# Side-chain swaps in a minibinder against a Bdellovibrio DUF3857 protein

The target is a DUF3857 domain-containing protein from an unclassified Bdellovibrio.

Target sequence: MKSLFAALLVSLAFLGSAHASEWTHVLTTTLMTTSPDYKDILIHERGTYSEIRLQVMGHARIDRFDTISHVLWGKQVFGLDGEYQPEDVRTATLDKATKIRWVRIYASSLPEGMPIPVRIWMR

Starting binder sequence: MSPERRRSARWVAEFLFDKARREARAEGRPDTLGPEAFEALLRRVEQAVAQDDPDDETLADLEAFLRAV

Folding the sequences together gives this model.
């Protein structure tokens, strides 16, 4: 009985995370403790996007995620903050589709002396 | 320009100003960025926002302006 529910839940979770979506890999960068508690990243990929996906390849707390659009509209993105275990992924929706020129990632609880890779996709 | 865009322009100007000051400090350059430089930056950001399609060159020009001050 319990195994049928577990199999169903795993199947639904897998379908909900289907990799058939057309995500654009926008950048890979690293977070380290030696900088300020945030990192600014210029976005070179040109496109209009309504969703952001963040994957963190180590232990980190993401405290805030900000964007600046092509019309210089600055916004805080909600839904990407929290405690990450290695390879954890979170996705957030923007208020509307936009071109993003910069992001600022605030992070804490980083391992000392260890660069933590992060990956960003947009669609 | 709407009040919402004006607030966003100020946030962007503060973001760019902070970034430029941090970079100068990290590179050992003197901090030449004061209130007059911020107001000049803010005016440039407001002009850029009034355009419908600022681009990567616009952002680079703003950063170059701050570096030259």
């Amino acid at each position: 009985m319990k195994s049928l529910f577990a199999a169903l839940l795993v199947s639904l979770a897998f379908l909900g995370s289907a990799h058939a979506s057309e995500w654009t890999h926008v950048l890979t960068t690293t977070l380290m403790t030696t900088s300020p508690d945030y990192k600014d990243i210029l976005i070179h990929e040109r496109g209009t996007y309504s969703e952001i996906r963040l994957q963190v390849m180590g232990h980190a707390r993401i405290d805030r995620f900000d964007t600046i659009s092509h019309v210089l509209w600055g916004k805080q993105v909600f839904g990407l903050d929290g405690e990450y275990q290695p390879e954890d992924v979170r996705t957030a929706t923007l208020d509307k589709a936009t071109k993003i020129r910069w992001v600022r990632i605030y992070a804490s609880s980083l391992p000392e002396g260890m660069p933590i890779p992060v990956r960003i996709w947009m669609r | 320009m709407s009040p919402e865009r004006r607030r966003s322009a100020r946030w962007v100007a503060e973001f760019l100003f902070d970034k430029a000051r941090r970079e100068a400090r990290a590179e050992g350059r003197p901090d030449t960025l004061g209130p007059e430089a911020f107001e000049a930056l803010l005016r440039r950001v407001e002009q850029a926002v009034a355009q419908d399609d600022p681009d990567d060159e616009t952002l680079a020009d703003l950063e170059a302006f701050l570096r030259a001050v």

All structures and outcomes here are computed predictions, and none has been tested experimentally.

## 1. R5H

With R5H, binding is expected to decrease relative to the parent sequence, meaning the best design so far, here the starting one. Binder Arg5, in helix 1, lies against target Trp73. With histidine there, the binder has no reliably predicted placement. The shorter side chain may cover the indole ring less well than arginine does.

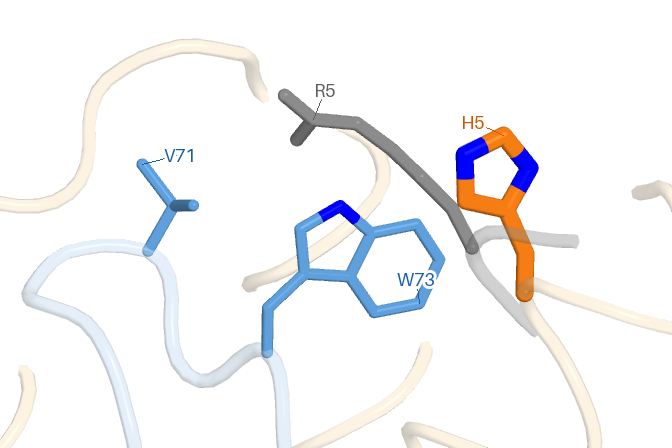
R5H beside target Val71 and Trp73, with the old side chain gray, the new one orange and target residues blue. In every panel, a dashed line is a polar contact in that particular model; only those that persist from model to model count as bonds in the text.

## 2. P54F

With P54F in place, the binder is predicted to underperform the parent sequence. Pro54 sits in the binder loop before helix 3 and touches target Val71. The variant's binding position is uncertain, so one can only infer that the loop benefits from proline's compact ring or restricted backbone.

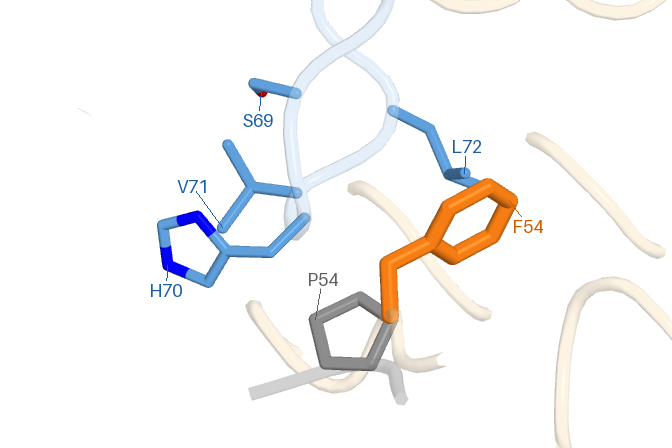
P54F laid onto the earlier design's pose, with target Ser69, His70, Val71 and Leu72.

## 3. R5E

After the R5E swap, predicted affinity will probably decrease. Where binder Arg5 rests on target Trp73, glutamate leaves the complex without a well-defined arrangement. An aromatic face generally favors a cation over an anion, so both this result and the histidine one may reflect lost positive charge.

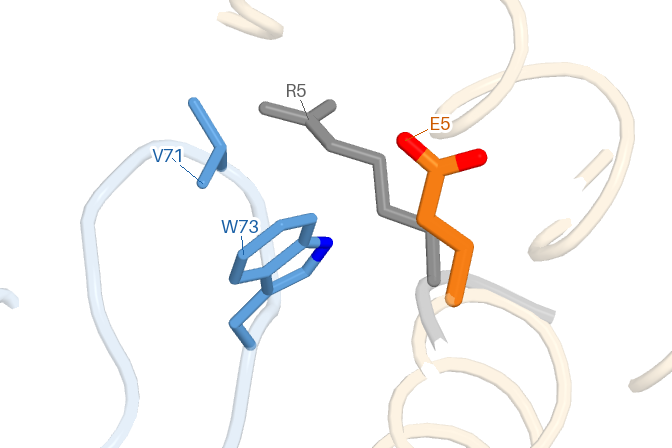
R5E with target Val71 and Trp73.

## 4. L59A

For L59A, computed affinity is greatly improved over the parent sequence. Binder Leu59, in helix 3, touches target Leu72, Arg101 and Trp102, and alanine keeps Arg101 and Trp102. Elsewhere, binder Trp11 reaches target Gln76, binder Asp18 forms a salt bridge with target Arg104, and binder Pro54 meets target Leu72. The smaller side chain may let the binder settle into these contacts. L59A is carried forward.

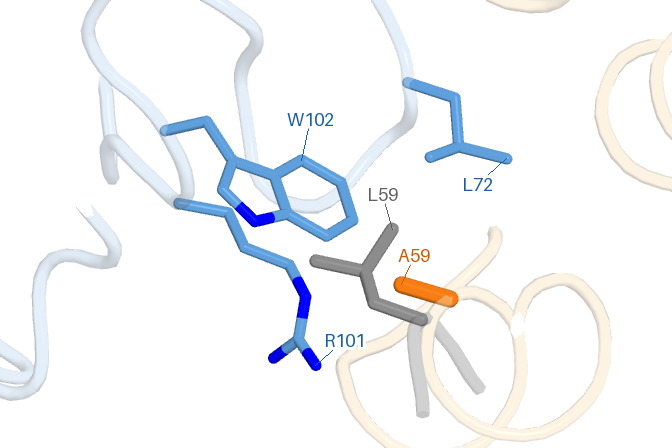
L59A with target Leu72, Arg101 and Trp102.

## 5. W11I

Once W11I is added, binding is expected to increase relative to the parent sequence. At this helix 1 position, isoleucine touches target Asp66, Gly74, Lys75 and Gln76, just as tryptophan does.

The differences lie around it. Binder Ser8 gains contact with target Gly74 and binder Asp18 with target Tyr38, while binder Glu14 pairs with target Arg64. Binder Phe15, Leu16 and Ala59 lose target Arg104, Trp102 and Arg101, respectively. Less bulk plausibly lets the helix sit more comfortably on the target's strands. The parent sequence now carries W11I and L59A.

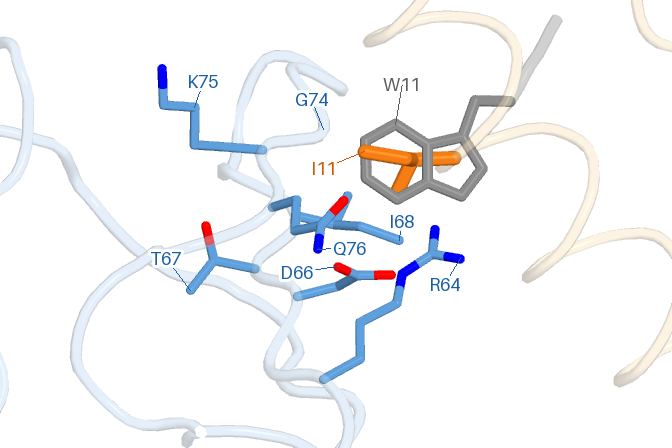
W11I with target Arg64, Asp66, Thr67, Ile68, Gly74, Lys75 and Gln76.

## 6. S8F

Carrying S8F, the binder is predicted to fall far short of the parent sequence. Binder Ser8, in helix 1, nestles against target Trp73 and Gly74 and hydrogen bonds to the Gly74 backbone. Phenylalanine's side chain cannot make that bond and is probably too large for the space. No dependable binding mode emerges.

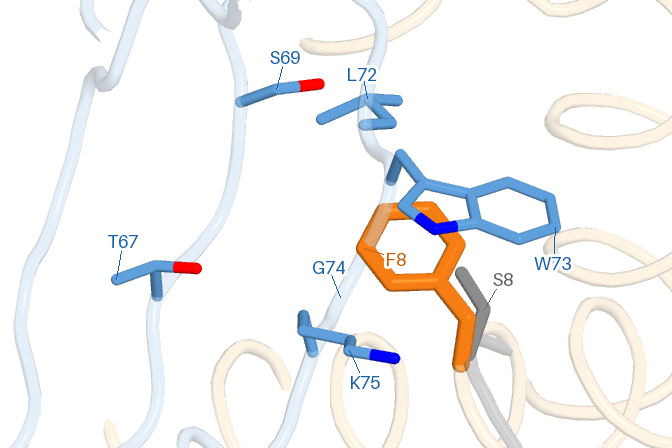
S8F laid onto the earlier design's pose, with target Thr67, Ser69, Leu72, Trp73, Gly74 and Lys75.

## 7. A59L

With A59L, predicted affinity rises sharply. In the current parent sequence, binder Ala59 touches only target Leu72, whereas leucine reaches Trp102 as well. Binder Ile11 gains target Ile68 and binder Asp53 gains target Val71, though the salt bridge from binder Glu14 to target Arg64 goes.

Better hydrophobic coverage is a reasonable explanation. Notice that this undoes the swap in variant 4: alanine is favored when the binder has Trp11, and leucine when it has Ile11, which suggests the positions are coupled. Leu59 is kept, leaving W11I as the only change from the start.

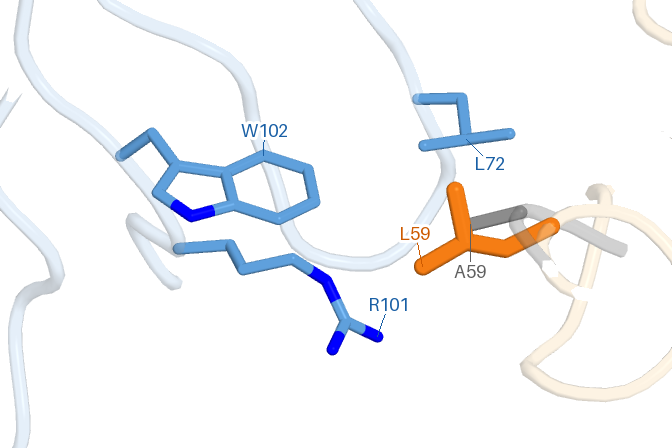
A59L with target Leu72, Arg101 and Trp102.

## 8. R5K

For R5K, computed affinity is roughly retained. Lysine leans on target Trp73 as binder Arg5 does. Taken with histidine and glutamate, which were tested on the starting design, this suggests a preference for a long, positively charged side chain beside the indole. With no clear gain, the parent sequence keeps Arg5.

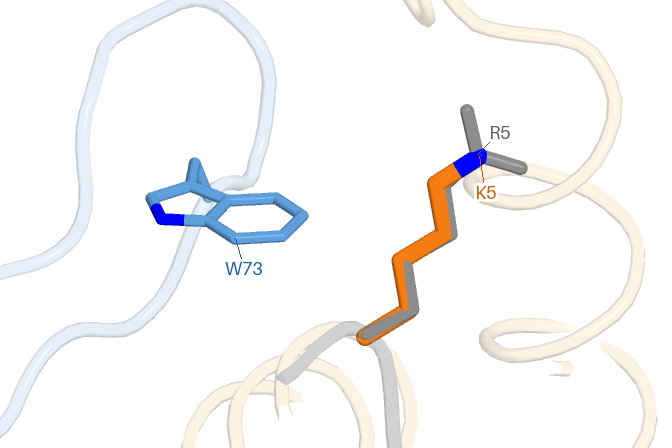
R5K with target Trp73.

## 9. P54F

When P54F is made with Ile11 present, binding is expected to decrease relative to the parent sequence. Phenylalanine touches target Val71 and Leu72, as proline does, but binder Ile11, Val12 and Asp53 lose target Ile68, Leu72 and Val71, respectively. The larger ring appears to keep its own contacts while disturbing both the loop and helix 1. Pro54 stays.

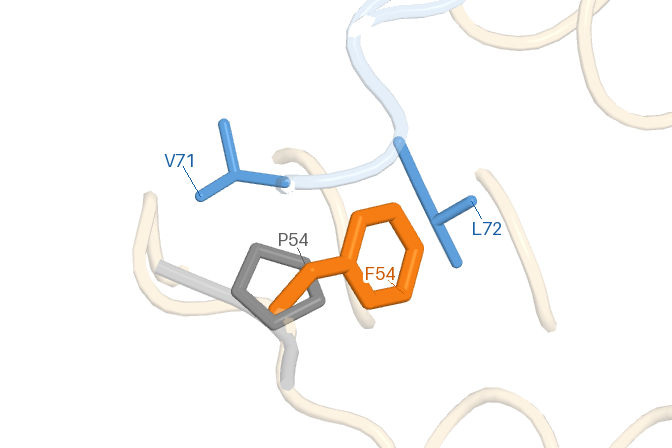
P54F with target Val71 and Leu72.

## 10. S8M

With S8M in place, the binder is predicted to underperform the parent sequence by a wide margin. Methionine has no hydroxyl to replace the hydrogen bond from binder Ser8 to the target Gly74 backbone, and the variant cannot be placed with any certainty. Being more flexible than phenylalanine apparently does not make a large side chain acceptable here.

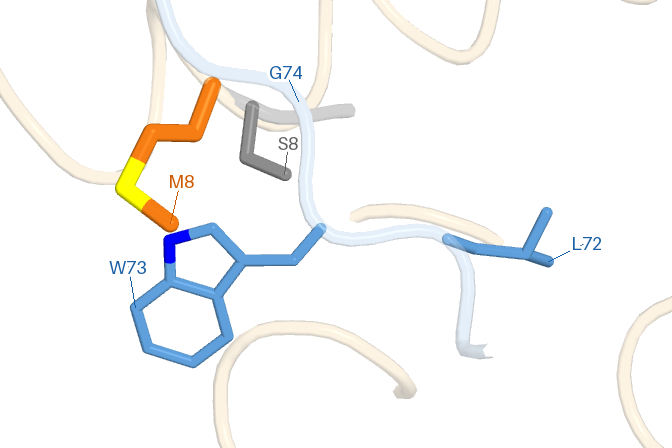
S8M with target Leu72, Trp73 and Gly74.

## 11. L59F

Following L59F, predicted affinity will probably decrease. Phenylalanine keeps target Leu72 but trades Trp102 for Ile68 and Arg101. Binder Val12 gains target Trp73 and binder Leu62 gains target Leu72, while binder Ile11 loses target Ile68 and binder Asp53 loses target Val71. The ring seems to rearrange the hydrophobic patch, and the new contacts may not repay those displaced. Leu59 stays.

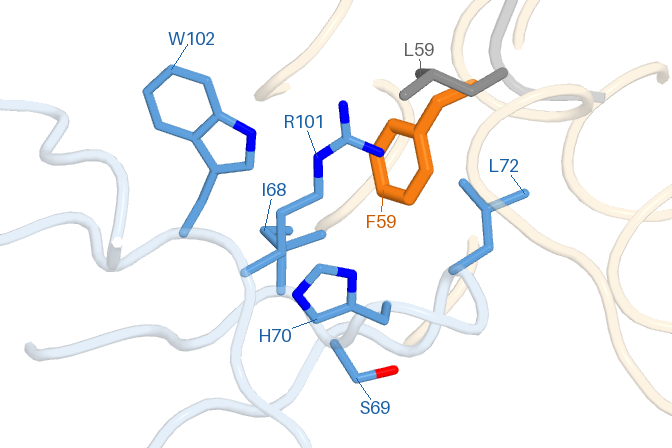
L59F with target Ile68, Ser69, His70, Leu72, Arg101 and Trp102.

## 12. R22Q

For R22Q, computed affinity is greatly diminished versus the parent sequence. Binder Arg22, late in helix 1, forms a salt bridge with target Asp40, despite lying near the positive target Arg104. Glutamine hydrogen bonds to target Tyr38 instead. Binder Glu14 regains target Arg64, and binder Ile11 loses target Ile68. A neutral hydrogen bond looks like a poor substitute for the charge pair, even with the nearby repulsion removed.

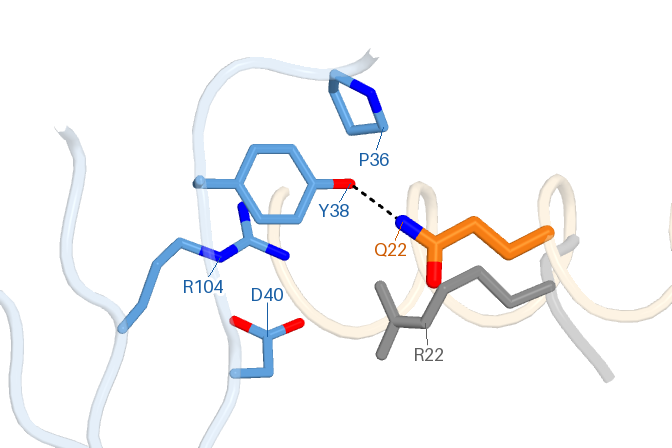
R22Q with target Pro36, Tyr38, Asp40 and Arg104.

## 13. R22P

With R22P, binding is expected to decrease steeply relative to the parent sequence. The salt bridge to target Asp40 disappears, and proline makes no lasting contact of its own. Binder Ile11, Asp53 and Leu59 lose target Ile68, Val71 and Trp102, respectively, although binder Glu14 again pairs with target Arg64. Proline may distort the helix, but the glutamine result suggests that losing arginine is costly enough.

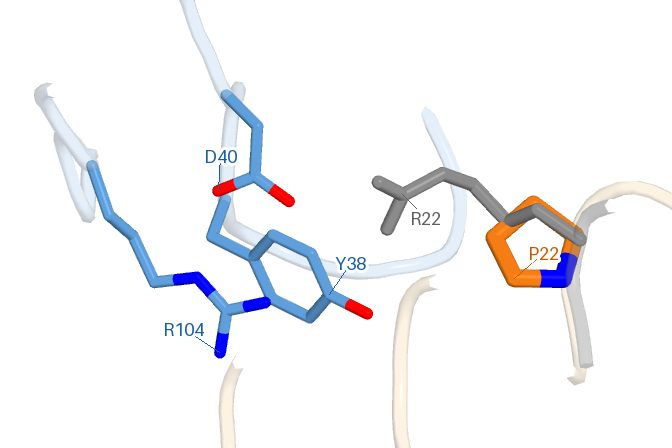
R22P with target Tyr38, Asp40 and Arg104.

## 14. P54I

Carrying P54I, the binder is predicted to trail the parent sequence. Isoleucine preserves proline's contacts with target Val71 and Leu72, yet neighboring binder Asp53 comes away from Val71. Since aromatic and aliphatic replacements both fare worse, proline probably contributes loop shape as well as hydrophobic surface.

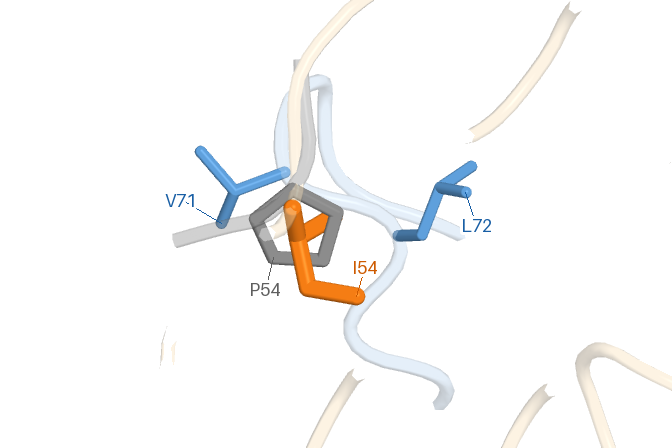
P54I with target Val71 and Leu72.

## 15. L59Y

After L59Y, predicted affinity will probably stay about level. Tyrosine gives up target Trp102, touches target Ile68, His70, Leu72 and Arg101, and hydrogen bonds to the target Ser69 backbone. Binder Val12, Phe15 and Val45 gain target Trp73, Arg104 and Leu72, respectively, while binder Ser8, Ile11 and Asp53 lose their packing against target Gly74, Ile68 and Val71.

The hydroxyl's bond may offset the cost of a ring, which would explain why tyrosine breaks even and phenylalanine does not. The parent sequence keeps Leu59.

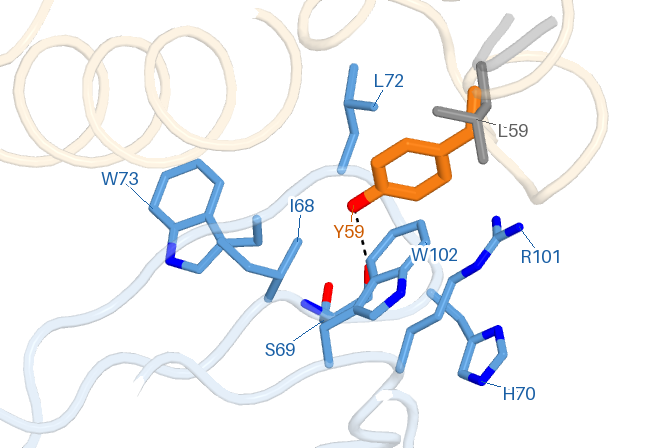
L59Y with target Ile68, Ser69, His70, Leu72, Trp73, Arg101 and Trp102.

## 16. F15L

For F15L, computed affinity is far below that of the parent sequence. Binder Phe15, in the middle of helix 1, sits against target Asp40, Ile68 and Trp102, and leucine touches the same residues. The only other change separates binder Glu4 from the like-charged target Asp95, which should do no harm. The contacts therefore do not explain the drop, though a flat ring may fill this site better.

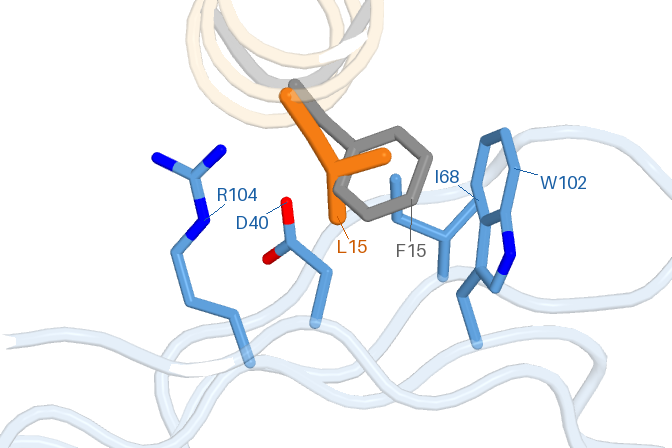
F15L with target Asp40, Ile68, Trp102 and Arg104.

## 17. S8Q

Once S8Q is introduced, binding is expected to decrease greatly relative to the parent sequence. The close fit of binder Ser8 against target Trp73 and Gly74 gives way to an uncertain binding position. Glutamine can form hydrogen bonds, so polarity alone seems insufficient. What it shares with phenylalanine and methionine is greater size.

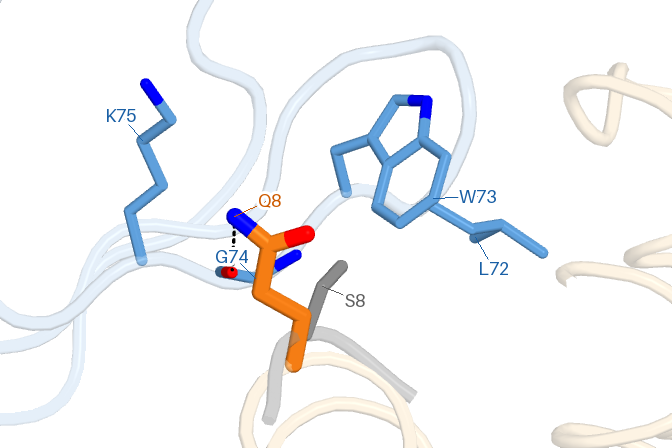
S8Q with target Leu72, Trp73, Gly74 and Lys75.

## The best design and what the target wants

The best design is variant 7, which differs from the start only by W11I. It is predicted to bind far better than the starting design, and its interface is modelled with confidence.

Final binder sequence: MSPERRRSARIVAEFLFDKARREARAEGRPDTLGPEAFEALLRRVEQAVAQDDPDDETLADLEAFLRAV

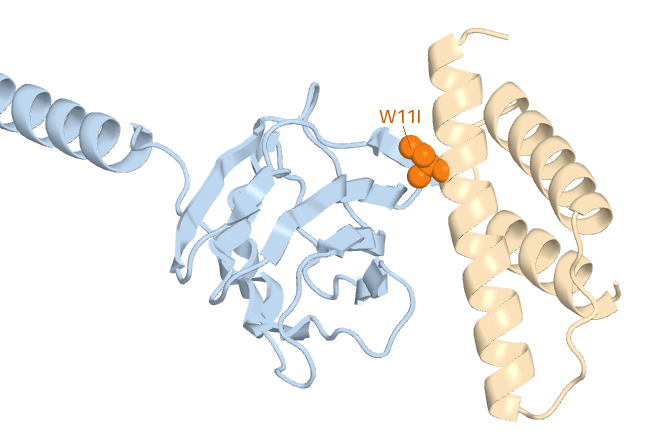
The final complex, with the target pale blue, the binder pale orange and the W11I side chain as orange spheres.

The predictions favor a binder that lays helix 1 across the target's strands. Along that helix, they favor arginine or lysine at position 5 against target Trp73, and a small serine at 8 that hydrogen bonds to the target Gly74 backbone. Isoleucine is preferred to tryptophan at 11, over target Asp66, Ile68 and Gly74 to Gln76. Position 15 favors phenylalanine against target Ile68 and Trp102, and 22 favors arginine paired with target Asp40. Salt bridges from binder Asp18 to target Arg104 and from binder Asp56 to target Arg101 are also modelled, but no swap tests them.

Beyond helix 1, the predictions favor proline at binder position 54, against target Val71 and Leu72. With Ile11 present, they favor leucine at 59, against target Leu72 and Trp102, with tyrosine about equal.

The largest predicted penalties come from enlarging binder Ser8, replacing Arg22, or having leucine at 15. Histidine or glutamate at 5, phenylalanine or isoleucine at 54, and phenylalanine at 59 are also disfavored. Alanine at 59 is strongly favored with Trp11 and strongly disfavored with Ile11, so those positions are best chosen together.